The target is adenine DNA glycosylase from the Terrabacteria group.

Target sequence: MTRSALASRLLRWFERHKRDLPWRREPRDPYHVWLSEVMLQQTQVATVIPYFERWTQRFPTLETLAAAPLDEVLKLWEGLGYYARARNLHAAARIIVHERRGQLPRTVEGLMALPGVGRYTAGAIASLAFGARAPVLDGNVRRVLSRIFGLARPTEAELWTLAESLLPRRRAGAFNEALMDLGATICTPRAPRCSACPLRALCKAYAGGHPEAYPSKPAKQQTPHREATTVVLVDGAGRALLGQRPRHGLLGGLWEFISAPRAPAGAAARHRSCPPTDLHPSDLTDLIAHKTGLRVKATQAEQLGIVKHAFTHFKLTRRVWLVRLPMPGRTPPRTNGYDRLIWATPAEVERLALTRSDRRIWEMYRARRPTLFD

Starting minibinder sequence: MTDYSEITFDELEKLLKKFGLMTDPNFIEEAQFYLYYNDIEATEEELKKILKKNEKEFKDKHGL

Modelled complex:
């Protein structure tokens, strides 16, 4: 099988079946190529489209993105997940504007010097926006190449070498997009539509009768379970205490309710000698004092609910408590683990950038919050 | 022994480059979650083994 025959079949198919996506509209804007490729990392196209459209409306240029405060950038990313992408986009935009006269680097090497731009993203930008002959290797391309060549357990180096060797001399960007579209729409992880595949006649996995076996899947493993405690602390003026996470740490720049992130799974949640609340009020008092320096009595604390999340490596159950103060809250005397602490009104909480799980916690509180004589 | 539970994104990225592991920002963030919620205190060599396992799990989940 020659490189030319594969490229010809794939490009002909792509010209007839390419997806009409907002970031593909001519003329191709390198900023849109970069933005979309970052947003698409571990995120579905249907989810990305509305985020891309709102983002480009607010930040139509690298200059407008670079000039924006991080809080606003994170707010527009809210709900998309993997928030480091937003921080890296912002940091990279500032580098490009302030150090490179607003011009994206045009080479793989130059692009990889930017925050959050790895080999895949650099290859995508260089080829799609700048016409460079650079390979790409995302999850879709990995699967397509593994199946075409019958590779059950390919190494990273093998796949990059294959991706590069298959690039046509011209139209490398279109070839790369065609591979990605083929993997997304035809050569899917399950139930690939091989009868519609332009590369079927060249595909070793199809010829062998078991295309889904390539690449091989690892054995499933049991994931650990962890628990954490979160306190929604509300003062007599109806404000909630929120902490801004340190900019460069986990979820940097995002706001959260006061949390204790290290409760062991099961042990902290199951105190059989304790009442059904599983937590003594003095424990919440200690948590609040430790994180904020505030000395509060949590004698009427109540469990607001739980929030669960399945990460790749473990599962987390956050137990959420509500603590009400009778008086307006005092300025916290210190912070421990937060860059800032504020007493936020409901309107202010709506404007802050939270993770989806902290937004859900806010909604749990709002559903329980007394309304005027209702 | 070093306490990695509050490692910054940039520090973790630097270690991943040193270890020859992926630096996908989504992987880095998921690894930060793991290190934070599991209160990881380890030698650098132990951390490398942990991150290699995390990388494998992340790649398997996302087809990488």
């Amino acid at each position: 099988m020659t490189r030319s025959a594969l490229a010809s079949r794939l490009l002909r198919w792509f010209e007839r079946h390419k997806r009409d996506l907002p970031w593909r509209r001519e003329p191709r804007d390198p900023y849109h190529v970069w933005l979309s490729e970052v947003m698409l990392q571990q995120t579905q196209v249907a989810t990305v489209i509305p985020y891309f459209e709102r983002w480009t409306q607010r930040f139509p240029t690298l200059e407008t993105l670079a000039a924006a405060p991080l809080d606003e950038v994170l707010k527009l990313w809210e709900g998309l997940g993997y928030y480091a992408r937003a921080r890296n986009l912002h940091a990279a935009a500032r580098i490009i504007v302030h150090e490179r006269r607003g011009q994206l680097p045009r080479t793989v090497e130059g692009l990889m010097a930017l925050p959050g731009v790895g080999r895949y993203t650099a290859g995508a930008i260089a080829s799609l926006a700048f016409g460079a002959r650079a390979p790409v290797l995302d999850g879709n391309v990995r699967r397509v190449l593994s199946r075409i060549f019958g590779l059950a357990r390919p190494t990273e180096a093998e796949l990059w070498t294959l991706a590069e060797s298959l690039l046509p001399r011209r139209r490398a960007g279109a070839f790369n997009e065609a591979l990605m579209d083929l993997g997304a729409t035809i050569c899917t992880p399950r139930a690939p539509r091989c009868s519609a595949c332009p590369l079927r006649a060249l595909c070793k996995a199809y010829a062998g009768g078991h295309p889904e076996a390539y690449p091989s899947k690892p054995a499933k493993q049991q994931t650990p379970h962890r628990e954490a405690t979160t306190v929604v602390l509300v003062d007599g003026a109806g404000r909630a205490l929120l902490g801004q996470r340190p900019r460069h740490g986990l979820l940097g720049g995002l706001w959260e309710f006061i949390s204790a992130p290290r409760a062991p799974a099961g042990a902290a949640a199951r105190h059989r000698s304790c009442p059904p609340t599983d937590l003594h009020p003095s424990d919440l008092t200690d948590l609040i004092a430790h994180k904020t320096g505030l000395r509060v009595k949590a004698t009427q604390a109540e469990q607001l609910g739980i929030v669960k999340h399945a990460f790749t490596h473990f599962k987390l159950t956050r137990r959420v408590w509500l603590v009400r103060l009778p008086m307006p809250g005092r300025t916290p005397p210190r912070t421990n683990g937060y860059d800032r602490l504020i007493w936020a009104t409901p309107a202010e909480v709506e404007r802050l950038a939270l993770t989806r799980s902290d937004r859900r916690i806010w909604e749990m509180y709002r559903a329980r919050r007394p309304t005027l004589f209702d | 022994m070093t306490d990695y539970s509050e490692i910054t994104f940039d520090e973790l990225e630097k270690l991943l480059k040193k270890f020859g592991l992926m630096t996908d920002p989504n992987f880095i963030e998921e690894a930060q979650f793991y290190l934070y919620y599991n209160d990881i205190e380890a030698t650098e060599e132990e951390l490398k083994k942990i991150l290699k396992k995390n990388e494998k799990e992340f790649k398997d989940k996302h087809g990488l």

All structures and effects on binding described here are computed rather than measured.

## Mutant 1

The binder changes are F to H at position 27 (helix 2) and L to Y at position 64 (the C-terminus). F27 grazes target H313, and L64 rests on target R142. The mutant is predicted to engage the target far less tightly than the starting design, which remains the incumbent. It cannot be placed reliably, so contacts offer no explanation.

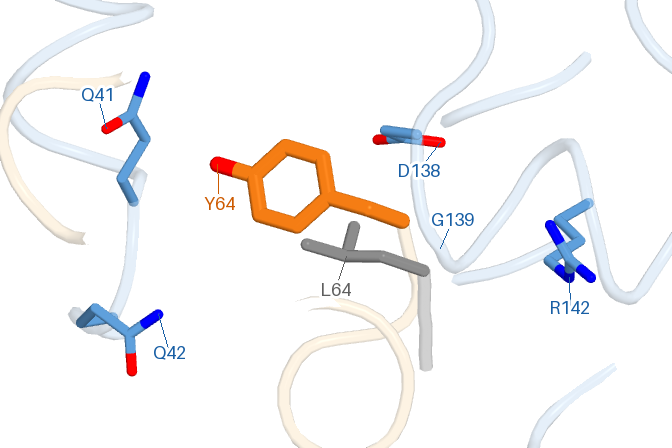
L to Y at position 64 near target Q42, G139 and R142, with the old side chain gray, the new one orange and target residues blue. Here and below, any dashes link polar atoms that lie close in one sampled model; the text goes by what most predictions agree on, which may be fewer bonds.

## Mutant 2

This mutant combines D to T at position 10 (helix 1) with P to N at 25, E to K at 30 and Y to M at 36 (helix 2). Binder D10 has no stable partner, P25 touches target G116, E30 hydrogen-bonds to target Y82 and T312, and Y36 lies against target L250 and P261. The predicted outcome is a large loss of affinity. No dependable pose emerges. Lysine cannot accept hydrogen bonds as glutamate does, which may contribute.

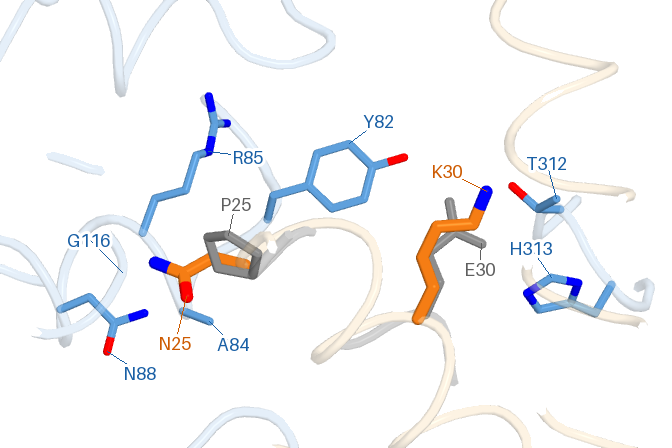
E to K at position 30 and P to N at 25, overlaid on the earlier pose near target Y82, G116 and T312.

## Mutant 3

The changes are F to W at position 9 (helix 1) and K to V at 53 (helix 3). Binder F9 touches target A84 and hydrogen-bonds, backbone to backbone, with target H248; K53 skims target Q221. The modelled hold on the target is looser. Both new residues keep these contacts, while binder F58 leaves target Q42. The cause is unclear.

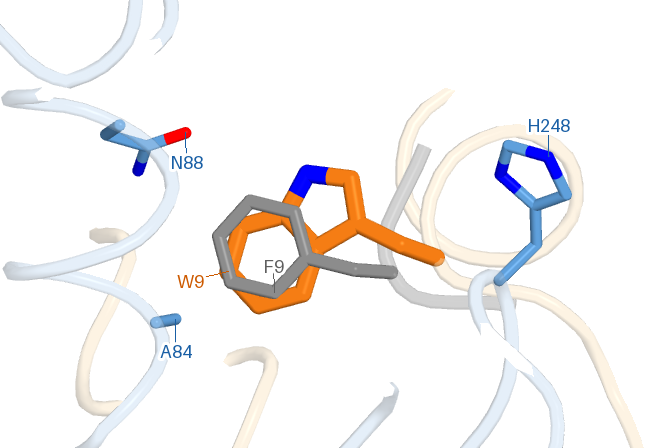
F to W at position 9 beside target A84, N88 and H248.

## Mutant 4

Y to W at position 37 (helix 2) accompanies N to L at 54, H to Y at 62 (both helix 3) and G to R at 63 (the tail). Binder Y37 sits against target P261, F314 and L316. N54 meets target H313, H62 meets target Q42, and G63 brushes target G139 and R142. In the prediction, these changes appear to compromise binding. The pose is uncertain, though tryptophan may fit poorly against the nonpolar patch.

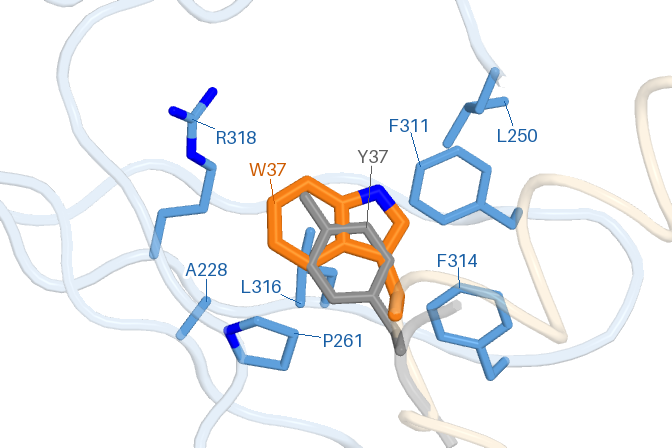
Y to W at position 37 near target P261, F314 and L316.

## Mutant 5

Early in helix 2, the binder takes P to Q at position 25 and N to Y at 26. P25 contacts target G116, while N26 hydrogen-bonds to target Q41 and Q42 and nestles against target Y82 and R85. Computed affinity is far lower than the incumbent's. No trustworthy placement results. Tyrosine may crowd this site, or proline's rigidity may be missed.

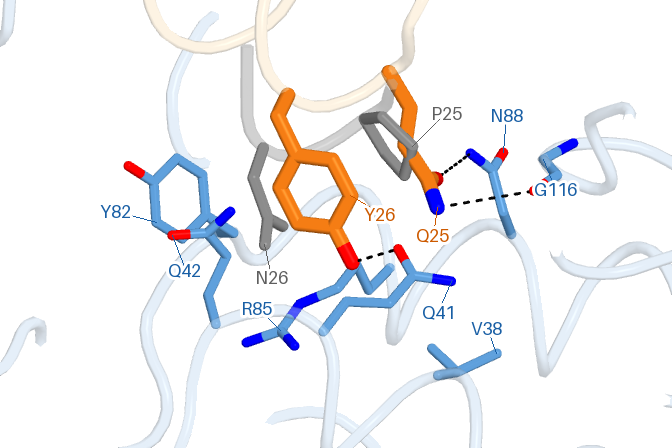
N to Y at position 26 and P to Q at 25 near target Q41, Q42, Y82, R85 and G116.

## Mutant 6

The changes are N to M at position 38 (helix 2) and E to Q at 57 (helix 3). The old residues hydrogen-bond to target R226 and H313, respectively. As a result of the pair, considerable predicted affinity is gained, and this mutant becomes the incumbent.

Binder M38 lies against target P224, R226 and F314, and Q57 rests on target H313. Binder N54 gains a backbone hydrogen bond to that histidine, while N26 loses its packing against target Q42. Flexible, nonpolar methionine plausibly suits the proline and phenylalanine rings better than an amide does, although neither change is tested alone.

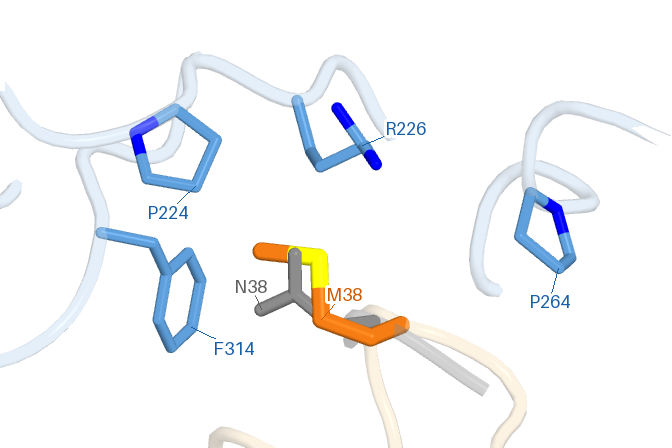
N to M at position 38 beside target P224, R226 and F314.

## Mutant 7

F to E at position 9 is paired with N to G at 54. Binder F9 contacts target A84 and H248, and N54 contacts target H313. This mutant is predicted to engage the target much less tightly than the incumbent. E9 gains a salt bridge to target R87 and a hydrogen bond to target N88, and both positions keep their backbone bonds but lose their packing. The polar gains may not repay that loss, and glycine may destabilize helix 3.

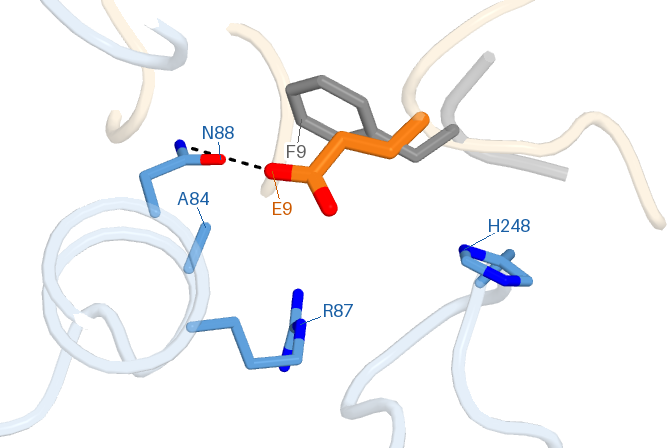
F to E at position 9 near target A84, R87, N88 and H248.

## Mutant 8

The changes are F to Q at position 9, D to R at 39 (a loop), D to E at 60 (helix 3) and L to W at 64. Binder F9 meets target A84 and H248, D39 lacks a steady partner, D60 touches target P218, and L64 touches target R142. The predicted outcome is essentially unchanged affinity, and the incumbent stays.

Q9 keeps only the backbone bond, E60 stays on target P218, and W64 makes only glancing contacts. Binder R39 reaches target P261 and H62 hydrogen-bonds to target T312, so gains may offset losses.

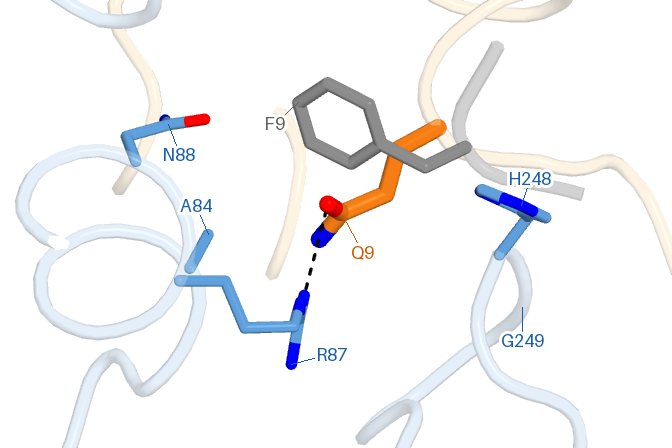
F to Q at position 9 near target A84 and H248.

## Mutant 9

This mutant carries F to W at position 9, Y to S at 34 (helix 2), M to Y at 38 and K to A at 61 (helix 3). Binder F9 meets target A84 and H248, Y34 covers target H313 and F314, M38 contacts target P224, R226 and F314, and K61 touches target T312. The computed hold is far looser. The binding geometry is unresolved, but disturbed packing around target F314 is a plausible cause.

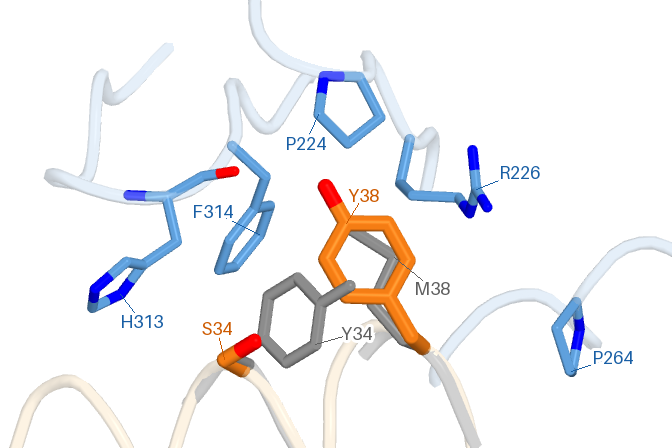
M to Y at position 38 and Y to S at 34, overlaid on the earlier pose near target P224, R226, H313 and F314.

## Mutant 10

F to I at position 33 (helix 2) accompanies Q to K at 57. Binder F33 lies against target L250, L251, F311 and F314, and Q57 against target H313. In the model, the pair appears to weaken binding. I33 no longer reaches target L251, while K57 adds target T312. New contacts elsewhere, including a salt bridge from binder E29 to target R87, do not compensate. A flat ring may fill the site at 33 better than a branched chain.

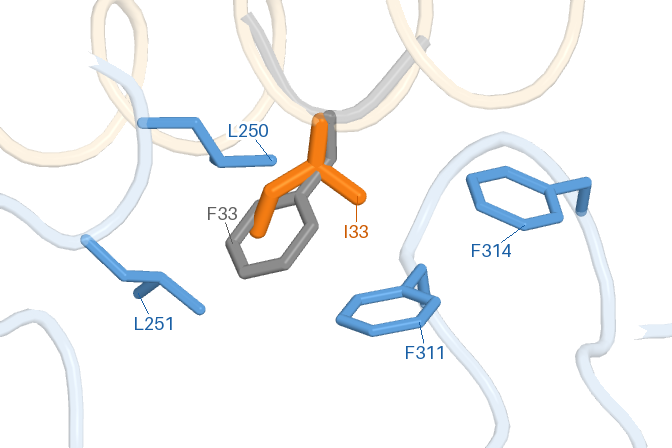
F to I at position 33 among target L250, L251, F311 and F314.

## Mutant 11

The changes are N to A at position 26, Y to I at 37, F to Q at 58 (helix 3) and G to Y at 63. Binder N26 rests on target Y82 and R85, and Y37 on target P261, F314 and L316. F58 grazes target T312 and H313, and G63 grazes target R142. Predicted affinity is much lower than the incumbent's.

A26 and I37 keep their packing partners and add others, Q58 brushes target G139, and Y63 meets target Y82. However, the binder shifts: F33 leaves target L251, and N54 and Q57 lose interactions with target H313. That displacement may outweigh the additions.

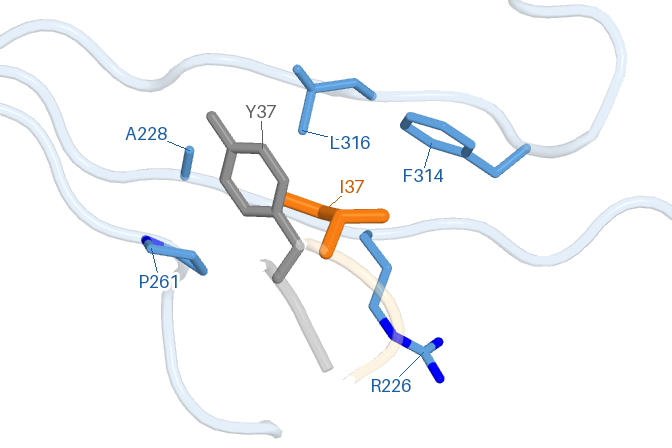
Y to I at position 37 near target R226, P261, F314 and L316.

## Mutant 12

T to N at position 8 (a loop) joins E to K at 30, Q to L at 32 and F to T at 33 (helix 2). Binder T8 touches target H248, E30 bonds to target Y82 and T312, Q32 touches target L250, and F33 occupies the adjoining nonpolar cluster. With these changes, much predicted affinity is lost. The model settles on no clear pose. Lysine at 30 is again suspect, as is the missing ring at 33.

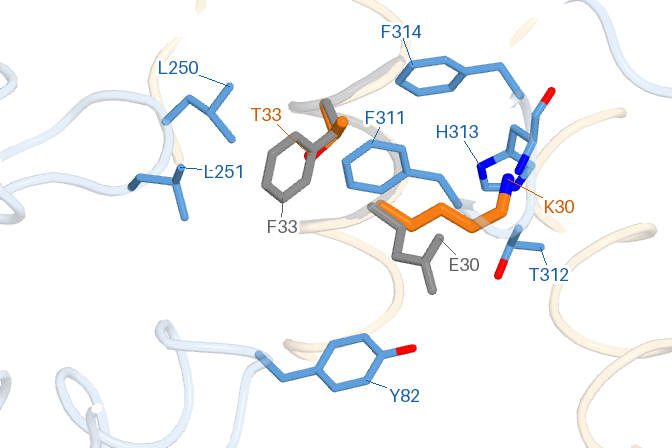
F to T at position 33 and E to K at 30, overlaid on the earlier pose near target Y82, L250, F311 and T312.

## Mutant 13

The changes are Q to F at position 32, Y to M at 37, F to L at 58 and L to A at 64. Binder Q32 meets target L250, Y37 covers target P261, F314 and L316, F58 skims target T312 and H313, and L64 meets target R142. The mutant is expected to engage the target far less tightly than the incumbent. Its placement is too uncertain to assign a cause.

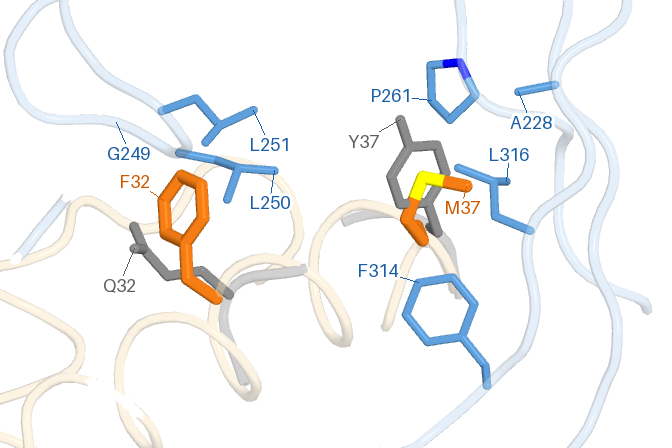
Y to M at position 37 and Q to F at 32, overlaid on the earlier pose near target L250, P261, F314 and L316.

## Mutant 14

Helix 2 receives F to G at position 27 and Y to V at 36. Binder F27 brushes target H313, and Y36 spans target L250 and P261. A large loss of affinity is predicted. G27 has no lasting contact, V36 keeps only target L250, and binder N54 loses its backbone bond, despite some gains elsewhere. Glycine and valine both favor helices poorly, so a less stable helix may compound the reduced packing.

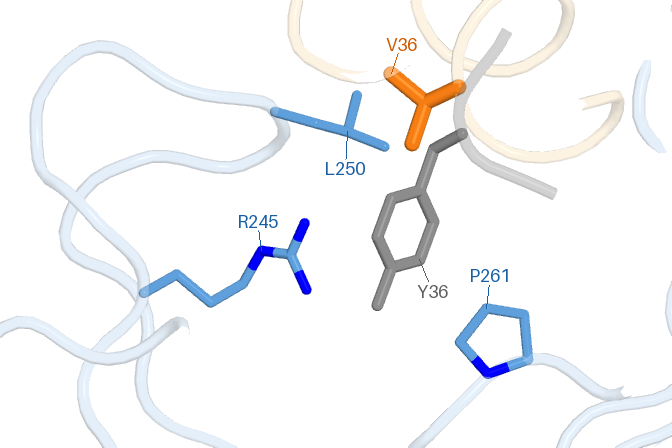
Y to V at position 36 near target L250 and P261.

## Mutant 15

The changes are D to Q at position 24 (a loop), F to H at 33, N to L at 54 and K to T at 61. Binder D24 has no regular partner, F33 contacts target L250, L251, F311 and F314, N54 meets target H313, and K61 meets target T312. The modelled hold is tighter, and this mutant becomes the incumbent.

Q24 hydrogen-bonds to target Q42, while H33, L54 and T61 preserve their predecessors' contacts. Binder Y36 and D39 also reach target H271 and R270, respectively. Adding contacts while keeping a ring at 33 may explain the gain, but no change is isolated.

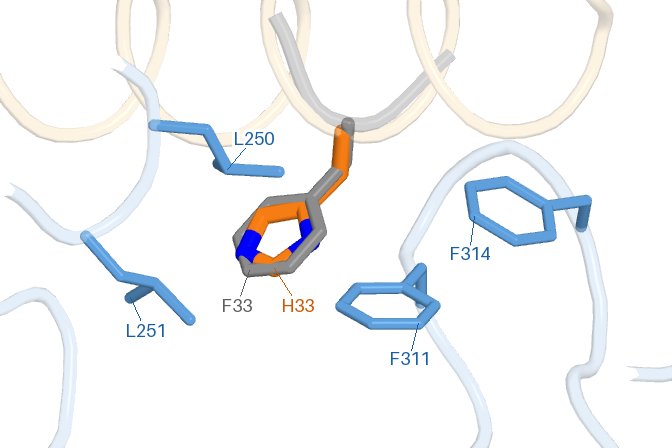
F to H at position 33 among target L250, L251, F311 and F314.

## What the predictions favor

The best design is mutant 15, which also carries the changes of mutant 6 and is predicted to bind far better than the start.

Final sequence: MTDYSEITFDELEKLLKKFGLMTQPNFIEEAQHYLYYMDIEATEEELKKILKKLEKQFKDTHGL

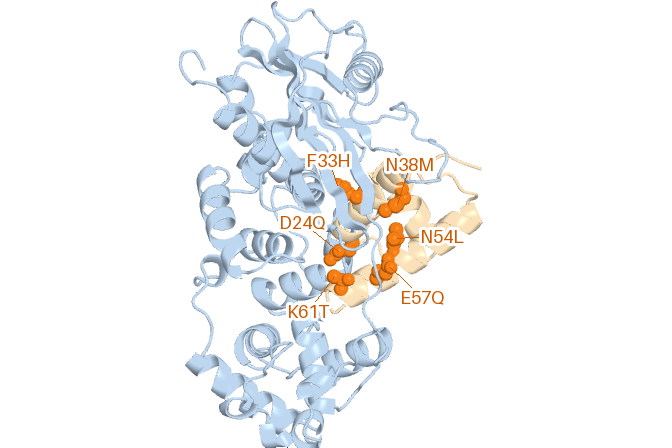
The final complex, with the target pale blue, the binder pale orange and side chains that differ from the start as orange spheres.

Binder helix 2 carries most of the interface. Near its beginning, the predictions favor P25, a compact polar N26 and a hydrogen-bond-accepting E30, together facing target G116, Q42, Y82 and T312. Further along, they favor a ring (F or H) at 33, tyrosines at 34, 36 and 37, and methionine at 38, covering the largely nonpolar surface around target L250, P261 and F314. Binder L54 and Q57 add packing against target H313, and the backbone at 9 pairs with target H248.

Because changes always come in groups, these preferences are inferences. The predictions argue against lysine at 30, bulk at 26, loss of the helix 2 rings, glycine within helices, and new contacts gained at the cost of the central packing.